# Nanobody swaps against serine O-acetyltransferase

The target was serine O-acetyltransferase from Alphaproteobacteria.

Target sequence: MQTLVRLQNVAHKLERNKITKLGARVIELIIRLVYGCYLPAGAKIDPTVHFHHNGLAVVVNKLSVIGPNCQIGPQVVLGGRSPIVGAPKLEADVVIHSGAKLIGPITLAQGCIVGANAVVISDVPAFSTAVGVPAKIIQKLT

Starting nanobody, numbered sequentially along the chain: QVQLVESGGGLVQVGGSLRLSCVVSGSIFHISKNGWYRQAPGKRREMVADIFGTGPTYYAGSVKGRFTISRDNAKKTSYLQMNNVKPEDTGVYYCRLQGFEDYWGQGTQVTVSS

Folding the sequences together gives this model.
């Protein structure tokens, strides 16, 4: 388990209790200062997730869900789309290349790939590749 | 720091079997998609089989039912079991580790003789 992910997972557990919630804020500050990324305690991040380059410049919305074996490049944003409630959900085996922006309550299905600097505003099907601004599907593994 | 070393290639008779192995150095083997690709002379490199970190497998139509991909995360090793081989299976077989970064082995020759 990557140390960054371990820290965030501890913060996630501490968030659920009013008494320990302050500990979650401290861990969030440590993550921000030591790694230069924003991984809030509210986000659900599977222990097997890997942030390449220790998550440099990654920003994750607190409502995000990141499933097993996902790989996240630097400068990736998992963002909401105000006033719509929700954030991206990544299923298993998803790969997000550097600089991609995932916006809104969208689902990235198992095994999909998001190209570098892509802006993804719609669901991405399983085992497919999305690239561009706005992102379009260029490959499916069927 | 990631290196892929294929082994197990060689000469095999039509209808025979062969098992290819790929030993991977590196900590990201278990979360990465692993694949086997092949290239016949004068043709493009093509996907043969893929296995995702969480277990799903995919096969090219030409090998489905005859080839089986598997992985041993403890040994950081990928296997391609080739059964009932055909002349069209002849080529150089490459191991691939795919994820945020893309790694290839140097390849191992498989030759199917009649």
């Amino acid at each position: 388990m990557q140390t960054l992910v371990r820290l965030q997972n501890v913060a996630h557990k501490l968030e659920r209790n009013k008494i320990t919630k302050l500990g979650a804020r401290v861990i969030e500050l440590i993550i921000r200062l030591v790694y230069g990324c924003y991984l809030p305690a509210g986000a659900k991040i599977d222990p097997t997730v890997h942030f390449h380059h220790n998550g440099l410049a990654v920003v994750v919305n607190k409502l995000s869900v990141i499933g097993p074996n996902c790989q996240i490049g630097p400068q990736v944003v998992l963002g909401g789309r105000s006033p719509i409630v929700g954030a991206p959900k990544l299923e298993a085996d998803v790969v997000i290349h550097s600089g991609a922006k995932l916006i809104g309550p969208i689902t990235l299905a198992q095994g999909c790939i998001v190209g570098a600097n892509a802006v993804v505003i719609s669901d991405v099907p399983a085992f497919s590749t999305a690239v561009g601004v706005p992102a379009k599907i260029i490959q499916k593994l069927t | 720091q990631v290196q892929l070393v294929e082994s197990g290639g060689g000469l095999v008779q039509v209808g025979g079997s062969l098992r290819l192995s790929c030993v991977v150095s590196g900590s990201i083997f278990h979360i990465s998609k692993n694949g086997w690709y092949r290239q016949a002379p004068g043709k493009r490199r093509e996907m043969v089989a893929d296995i995702f970190g969480t277990g799903p497998t995919y096969y090219a139509g030409s090998v489905k039912g005859r080839f089986t991909i598997s992985r041993d995360n403890a040994k950081k090793t990928s296997y391609l079991q080739m059964n009932n081989v055909k002349p069209e299976d002849t080529g150089v077989y490459y191991c691939r580790l795919q994820g945020f970064e893309d790694y290839w082995g140097q390849g191992t020759q498989v030759t199917v003789s009649s």

All structures and binding effects below were predicted by computation, and none was measured experimentally.

## Round 1: p.Ser32Glu/p.Gln98Asn/p.Gly99Asp

Versus the starting baseline, these swaps were predicted to bind far worse. In the binder, Ser32 of CDR1 had hydrogen-bonded to target Gln71, Gly99 of CDR3 had grazed target Gln71, Val95 and His97, and Gln98 had made no stable contact. The variant could not be placed reliably. Two larger, acidic side chains may have crowded the interface, though no single swap could be blamed. All three were dropped.

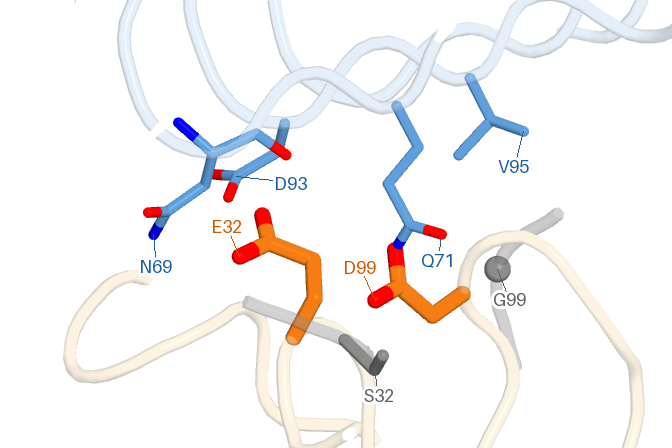
Swaps p.Gly99Asp/p.Ser32Glu laid onto the earlier pose, with old side chains gray, new ones orange, and target Asn69, Gln71, Asp93 and Val95 blue. Throughout, dashed lines are the polar contacts of just the one model drawn; only those that persist from model to model count as bonds in the text.

## Round 2: p.His30Ser/p.Phe52Tyr/p.Tyr58Lys

Put simply, this trio was predicted to make the nanobody stick more tightly. In CDR2, Tyr52 kept the old ring's packing against target Asp93 and Phe127 and also reached Gly111, plausibly through its added hydroxyl. Lys58 lay against target Phe127 as tyrosine had, and binder Pro56 joined it there. Binder position 30 still only brushed target Asn69. The credit could not be divided, and all three swaps entered the baseline.

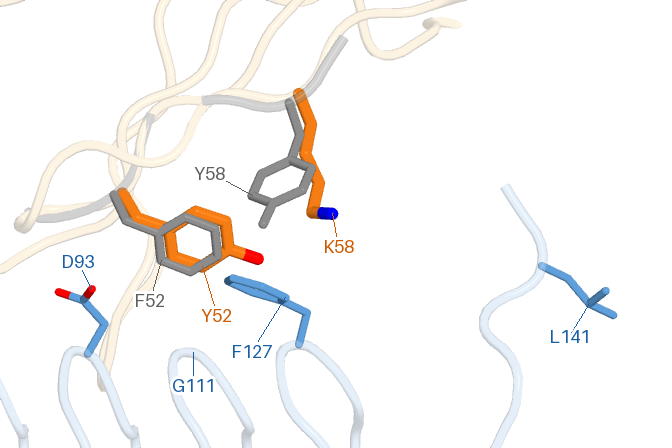
Swaps p.Phe52Tyr/p.Tyr58Lys with target Asp93, Gly111, Phe127 and Leu141.

## Round 3: p.Ile31Leu/p.Lys58Leu/p.Phe100His

As modelled, these swaps appeared to compromise binding severely. Both leucines kept their predecessors' partners. Binder His100 gained hydrogen bonds to target His97 and Ser98 but lost phenylalanine's packing against Pro74 and His97. A smaller, polar ring may have been a poor trade, although the leucines could also have contributed. The baseline stood.

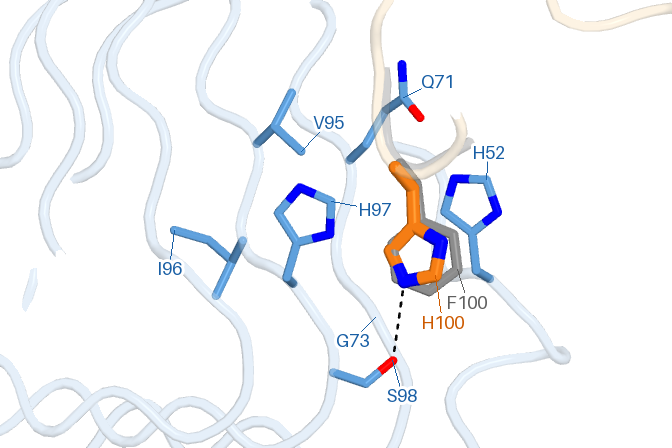
Swap p.Phe100His with target His52, Gln71, Gly73, His97 and Ser98.

## Round 4: p.Ile31Val

Against the baseline, this swap was predicted to bind worse. Ile31 in CDR1 had rested on target His50, Asn69 and Gln71, whereas valine, one carbon smaller, only skimmed the last two. Binder Ser32 also lost its hydrogen bond to target Gln71, and Pro56 its contact with target Phe127. Isoleucine's reach seemed to steady the wider interface, and it was retained.

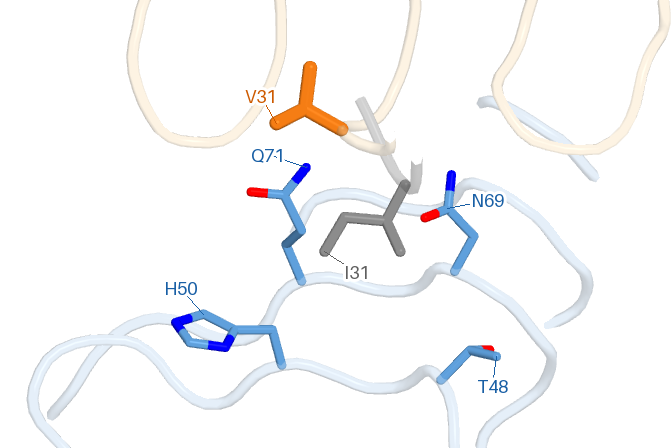
Swap p.Ile31Val with target Thr48, His50, Asn69 and Gln71.

## Round 5: p.Gly53Ala

In short, alanine tightened the predicted grip. Gly53 in CDR2 had made only glancing contact with target Asn69 and Asp93, while Ala53 packed against Asn69. Binder Ile31 gained a backbone hydrogen bond to target Gln71, though Thr54 gave up its packing on target Asn69 and its backbone bond to Asp93. The methyl may have filled a small gap or stiffened the loop. Ala53 was carried forward.

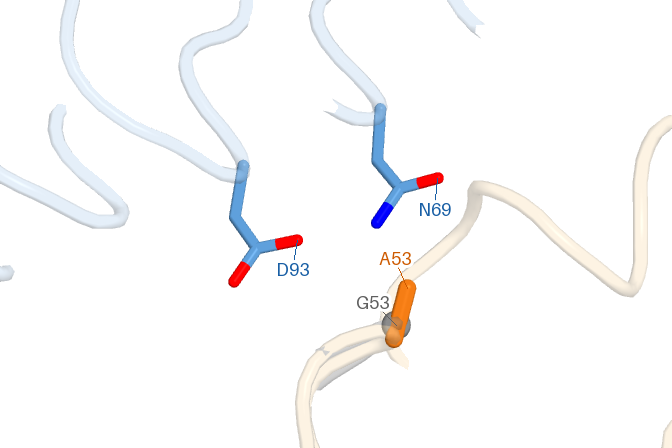
Swap p.Gly53Ala with target Asn69 and Asp93.

## Round 6: p.Gly99His

By the computation, this swap appeared to damage binding badly. Binder Gly99 had lain close to target Gln71, Val95 and His97, and with histidine no dependable binding arrangement emerged. The position probably lacked room for a ring, or needed a backbone shape that glycine adopts easily. Glycine stayed.

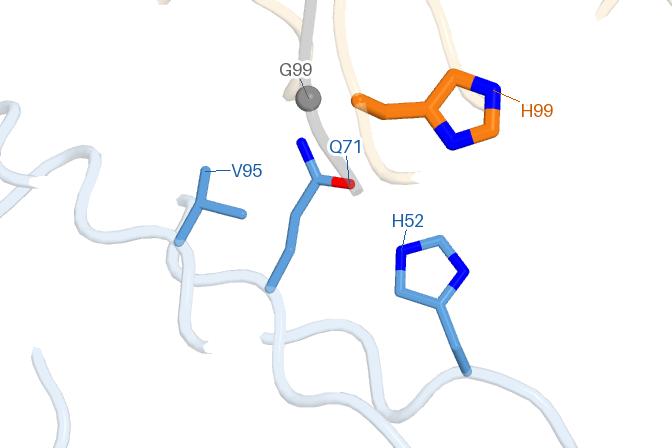
Swap p.Gly99His with target His52, Gln71 and Val95.

## Round 7: p.Ile28His/p.Tyr52Met/p.Ala53Arg

Compared with the baseline, this variant was predicted to bind much worse. It replaced three packing residues: Ile28 on target His50, Tyr52 on target Asp93, Gly111 and Phe127, and Ala53 on target Asn69. The resulting complex was too uncertain to show which change mattered, and the set was discarded.

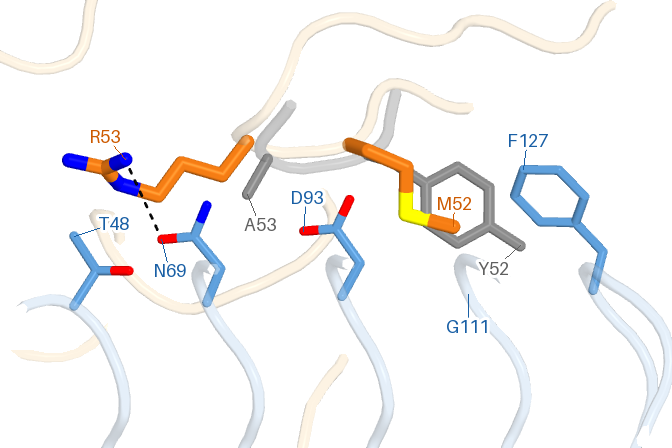
Swaps p.Tyr52Met/p.Ala53Arg with target Thr48, Asn69, Asp93, Gly111 and Phe127.

## Round 8: p.Phe100Arg

Simply put, arginine was expected to make the binder stick far less tightly. Phe100 in CDR3 had covered target His52, Gln71, Gly73, Pro74 and His97, with a backbone hydrogen bond to Gln71. The variant found no convincing placement. That patch likely suited a neutral ring better than a flexible, charged chain that is costly to bury. Phe100 remained.

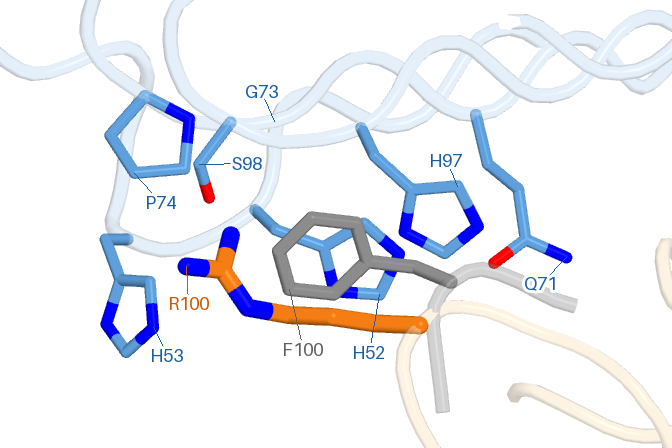
Swap p.Phe100Arg laid onto the earlier pose, with target His52, Gln71, Gly73, Pro74 and His97.

## Round 9: p.Ala53Val/p.Thr54Val/p.Arg96Lys

In the prediction, these swaps appeared to weaken binding. Binder Thr54 had hydrogen-bonded to target Asp93 and Gln110. Valine, similar in shape but without a hydroxyl, lost both bonds and leaned on target Ala92. Val53 still met target Asn69, binder position 96 still had no lasting contact, and Tyr52 lost target Gly111. The missing hydroxyl was a plausible cause, though it was not tested alone. None was kept.

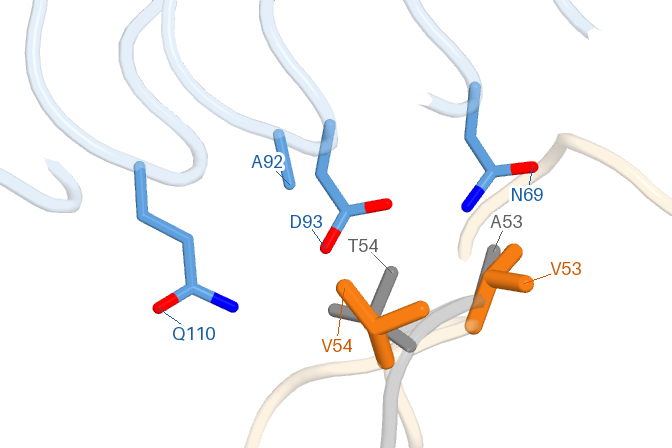
Swaps p.Thr54Val/p.Ala53Val with target Asn69, Ala92, Asp93 and Gln110.

## Round 10: p.Ile28Leu/p.Ala53Lys/p.Phe100Tyr

Relative to the baseline, this combination was computed to bind far worse. Leu28 reached target His52 as well as His50, Lys53 stayed on target Asn69, and Tyr100 kept phenylalanine's contacts while adding a hydrogen bond to target Ser98. Only the packing of binder Thr54 against target Asp93 disappeared, so the contacts did not explain so large a drop. The baseline was unchanged.

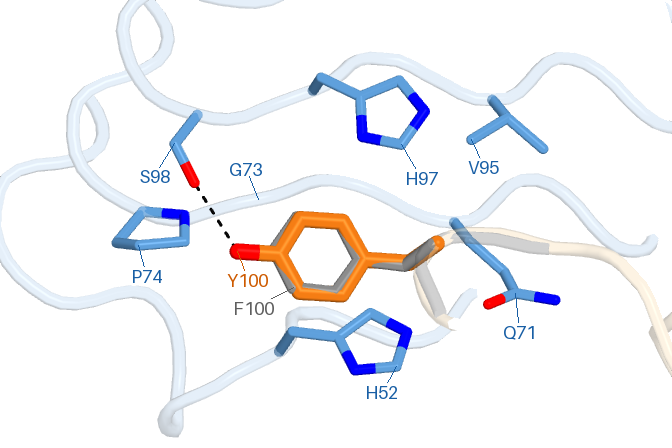
Swap p.Phe100Tyr with target His52, Gln71, Pro74, His97 and Ser98.

## Round 11: p.Thr54Ser

In plain terms, serine was predicted to make the binder hold on more tightly. Ser54 kept the hydrogen bonds to target Asp93 and Gln110, and traded threonine's packing on Asp93 for a backbone bond to the same residue. Shedding the methyl may have let CDR2 settle more comfortably while preserving the hydroxyl. Ser54 joined the baseline.

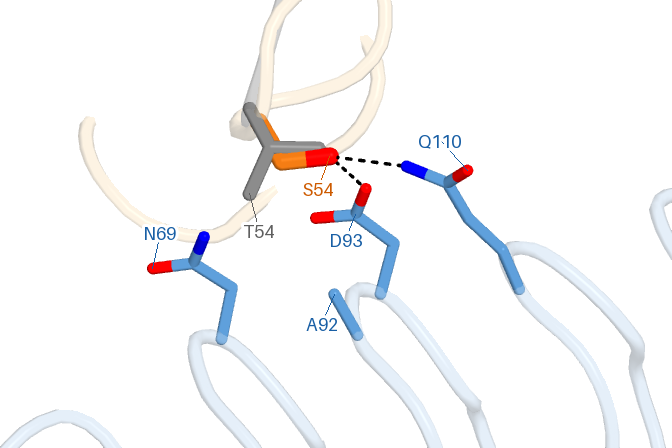
Swap p.Thr54Ser with target Asn69, Ala92, Asp93 and Gln110.

## Round 12: p.Ile31Thr/p.Lys58Glu/p.Phe100Leu

As computed, this set appeared to compromise binding. Each swap surrendered a packing partner on the target: Thr31 lost His50, Glu58 lost Phe127 and Leu100 lost Pro74. Thr31 did hydrogen-bond to target Gln71, and binder Ser54 exchanged its bond to target Gln110 for one to Asn69. The new polar contacts apparently did not repay the losses, and the swaps were dropped.

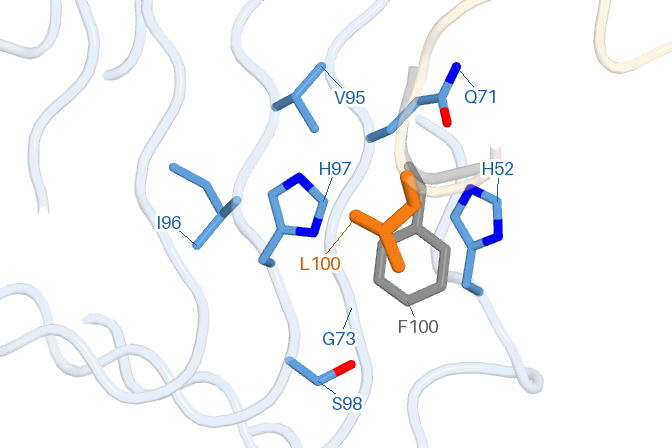
Swap p.Phe100Leu with target His52, Gln71, Gly73 and His97.

## Round 13: p.Tyr52Phe/p.Ser54Arg/p.Gly99Lys

Versus the baseline, these swaps were predicted to bind much worse. Tyr52 had reached target Gly111, Ser54 had bonded to target Asp93 and Gln110, and Gly99 had skirted the target surface. No trustworthy complex was obtained for their replacements. Long, charged chains at two formerly small positions may have obstructed the fit. The baseline held.

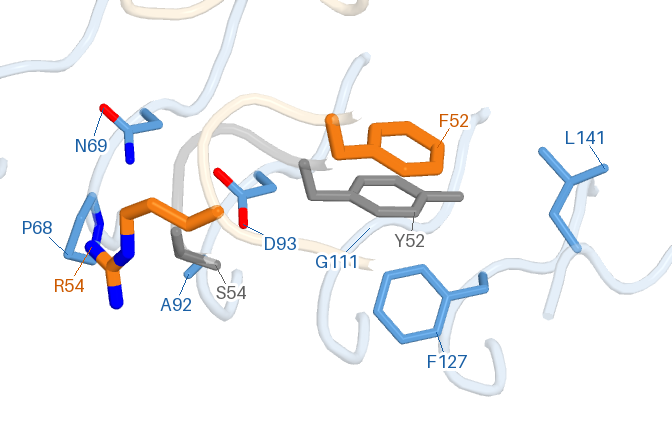
Swaps p.Ser54Arg/p.Tyr52Phe with target Asn69, Ala92, Asp93, Gly111 and Phe127.

## Round 14: p.Ala53Phe

Put briefly, phenylalanine greatly loosened the predicted hold. It still packed against target Asn69, but binder Ile28 left target His50, Ser32 lost its bond to target Gln71, and Ser54 lost its backbone bond to target Asp93. Losses across two loops suggested that the bulky ring had shifted the nanobody. Ala53 was retained.

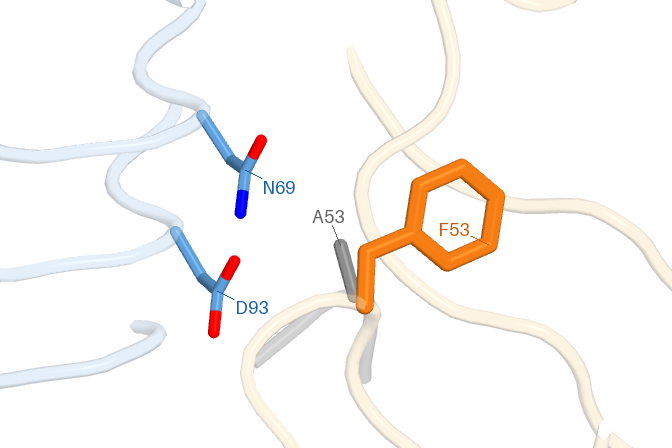
Swap p.Ala53Phe with target Asn69 and Asp93.

## Round 15: p.Ser54Tyr

According to the prediction, this swap appeared to impair binding heavily. Tyr54 packed against target Pro68 and Ala92 and kept the backbone bond to Asp93, but serine's other hydrogen bonds to Asp93 and Gln110 vanished. Tyrosine's hydroxyl presumably sat too far out to replace them. Ser54 stayed.

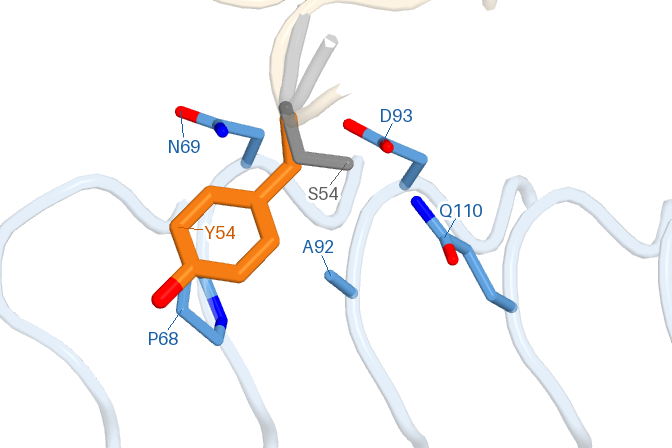
Swap p.Ser54Tyr with target Pro68, Asn69, Ala92, Asp93 and Gln110.

## Round 16: p.Phe100Ala

Set against the baseline, alanine was predicted to bind worse. Ala100 made backbone hydrogen bonds to target Gln71 and His97, but the ring's broad packing shrank to target His52 alone. The penalty was milder than arginine's, suggesting that leaving this patch uncovered cost less than putting a long, charged chain on it. Phe100 was kept.

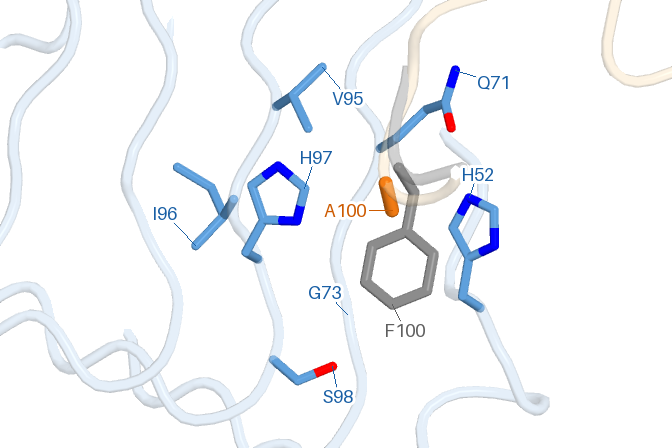
Swap p.Phe100Ala with target His52, Gln71, Gly73 and His97.

## Final design

The best design came from round 11. It carried p.His30Ser/p.Phe52Tyr/p.Gly53Ala/p.Thr54Ser/p.Tyr58Lys and was predicted to bind far better than the start, with a confidently modelled interface.

Final sequence: QVQLVESGGGLVQVGGSLRLSCVVSGSIFSISKNGWYRQAPGKRREMVADIYASGPTKYAGSVKGRFTISRDNAKKTSYLQMNNVKPEDTGVYYCRLQGFEDYWGQGTQVTVSS

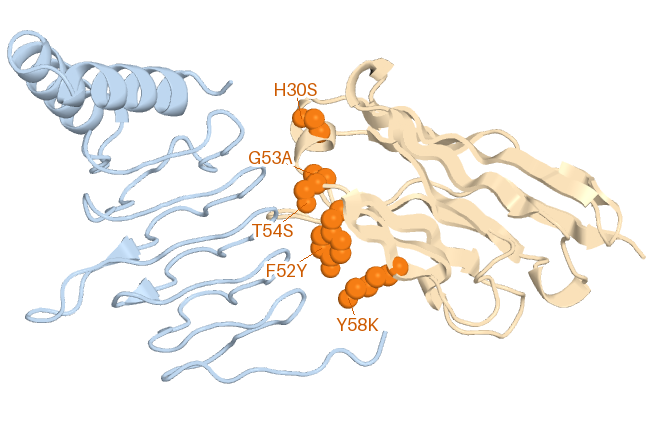
The whole final complex, with the target pale blue, the binder pale orange and side chains that differ from the start as orange spheres.

## What this target wanted from a binder

The predictions favored nonpolar packing supported by small, well-placed residues. In CDR3, that meant Phe100 across target His52, Gln71, Gly73, Pro74 and His97, with glycine beside it at 99. In CDR1, Ile28 and Ile31 covered target His50 and Gln71, while Ser32 hydrogen-bonded to that glutamine.

In CDR2, they favored alanine's methyl at 53 against target Asn69 and serine's short hydroxyl side chain at 54 for target Asp93 and Gln110. Binder Tyr52, Pro56 and Lys58 gathered on target Phe127, although their separate contributions were not established.

Changes to avoid were bulky side chains at binder positions 53, 54 and 99, shortening Ile31, and replacing Phe100. Extra hydrogen bonds were no guarantee of improvement, since several variants gained them and were still predicted to bind worse.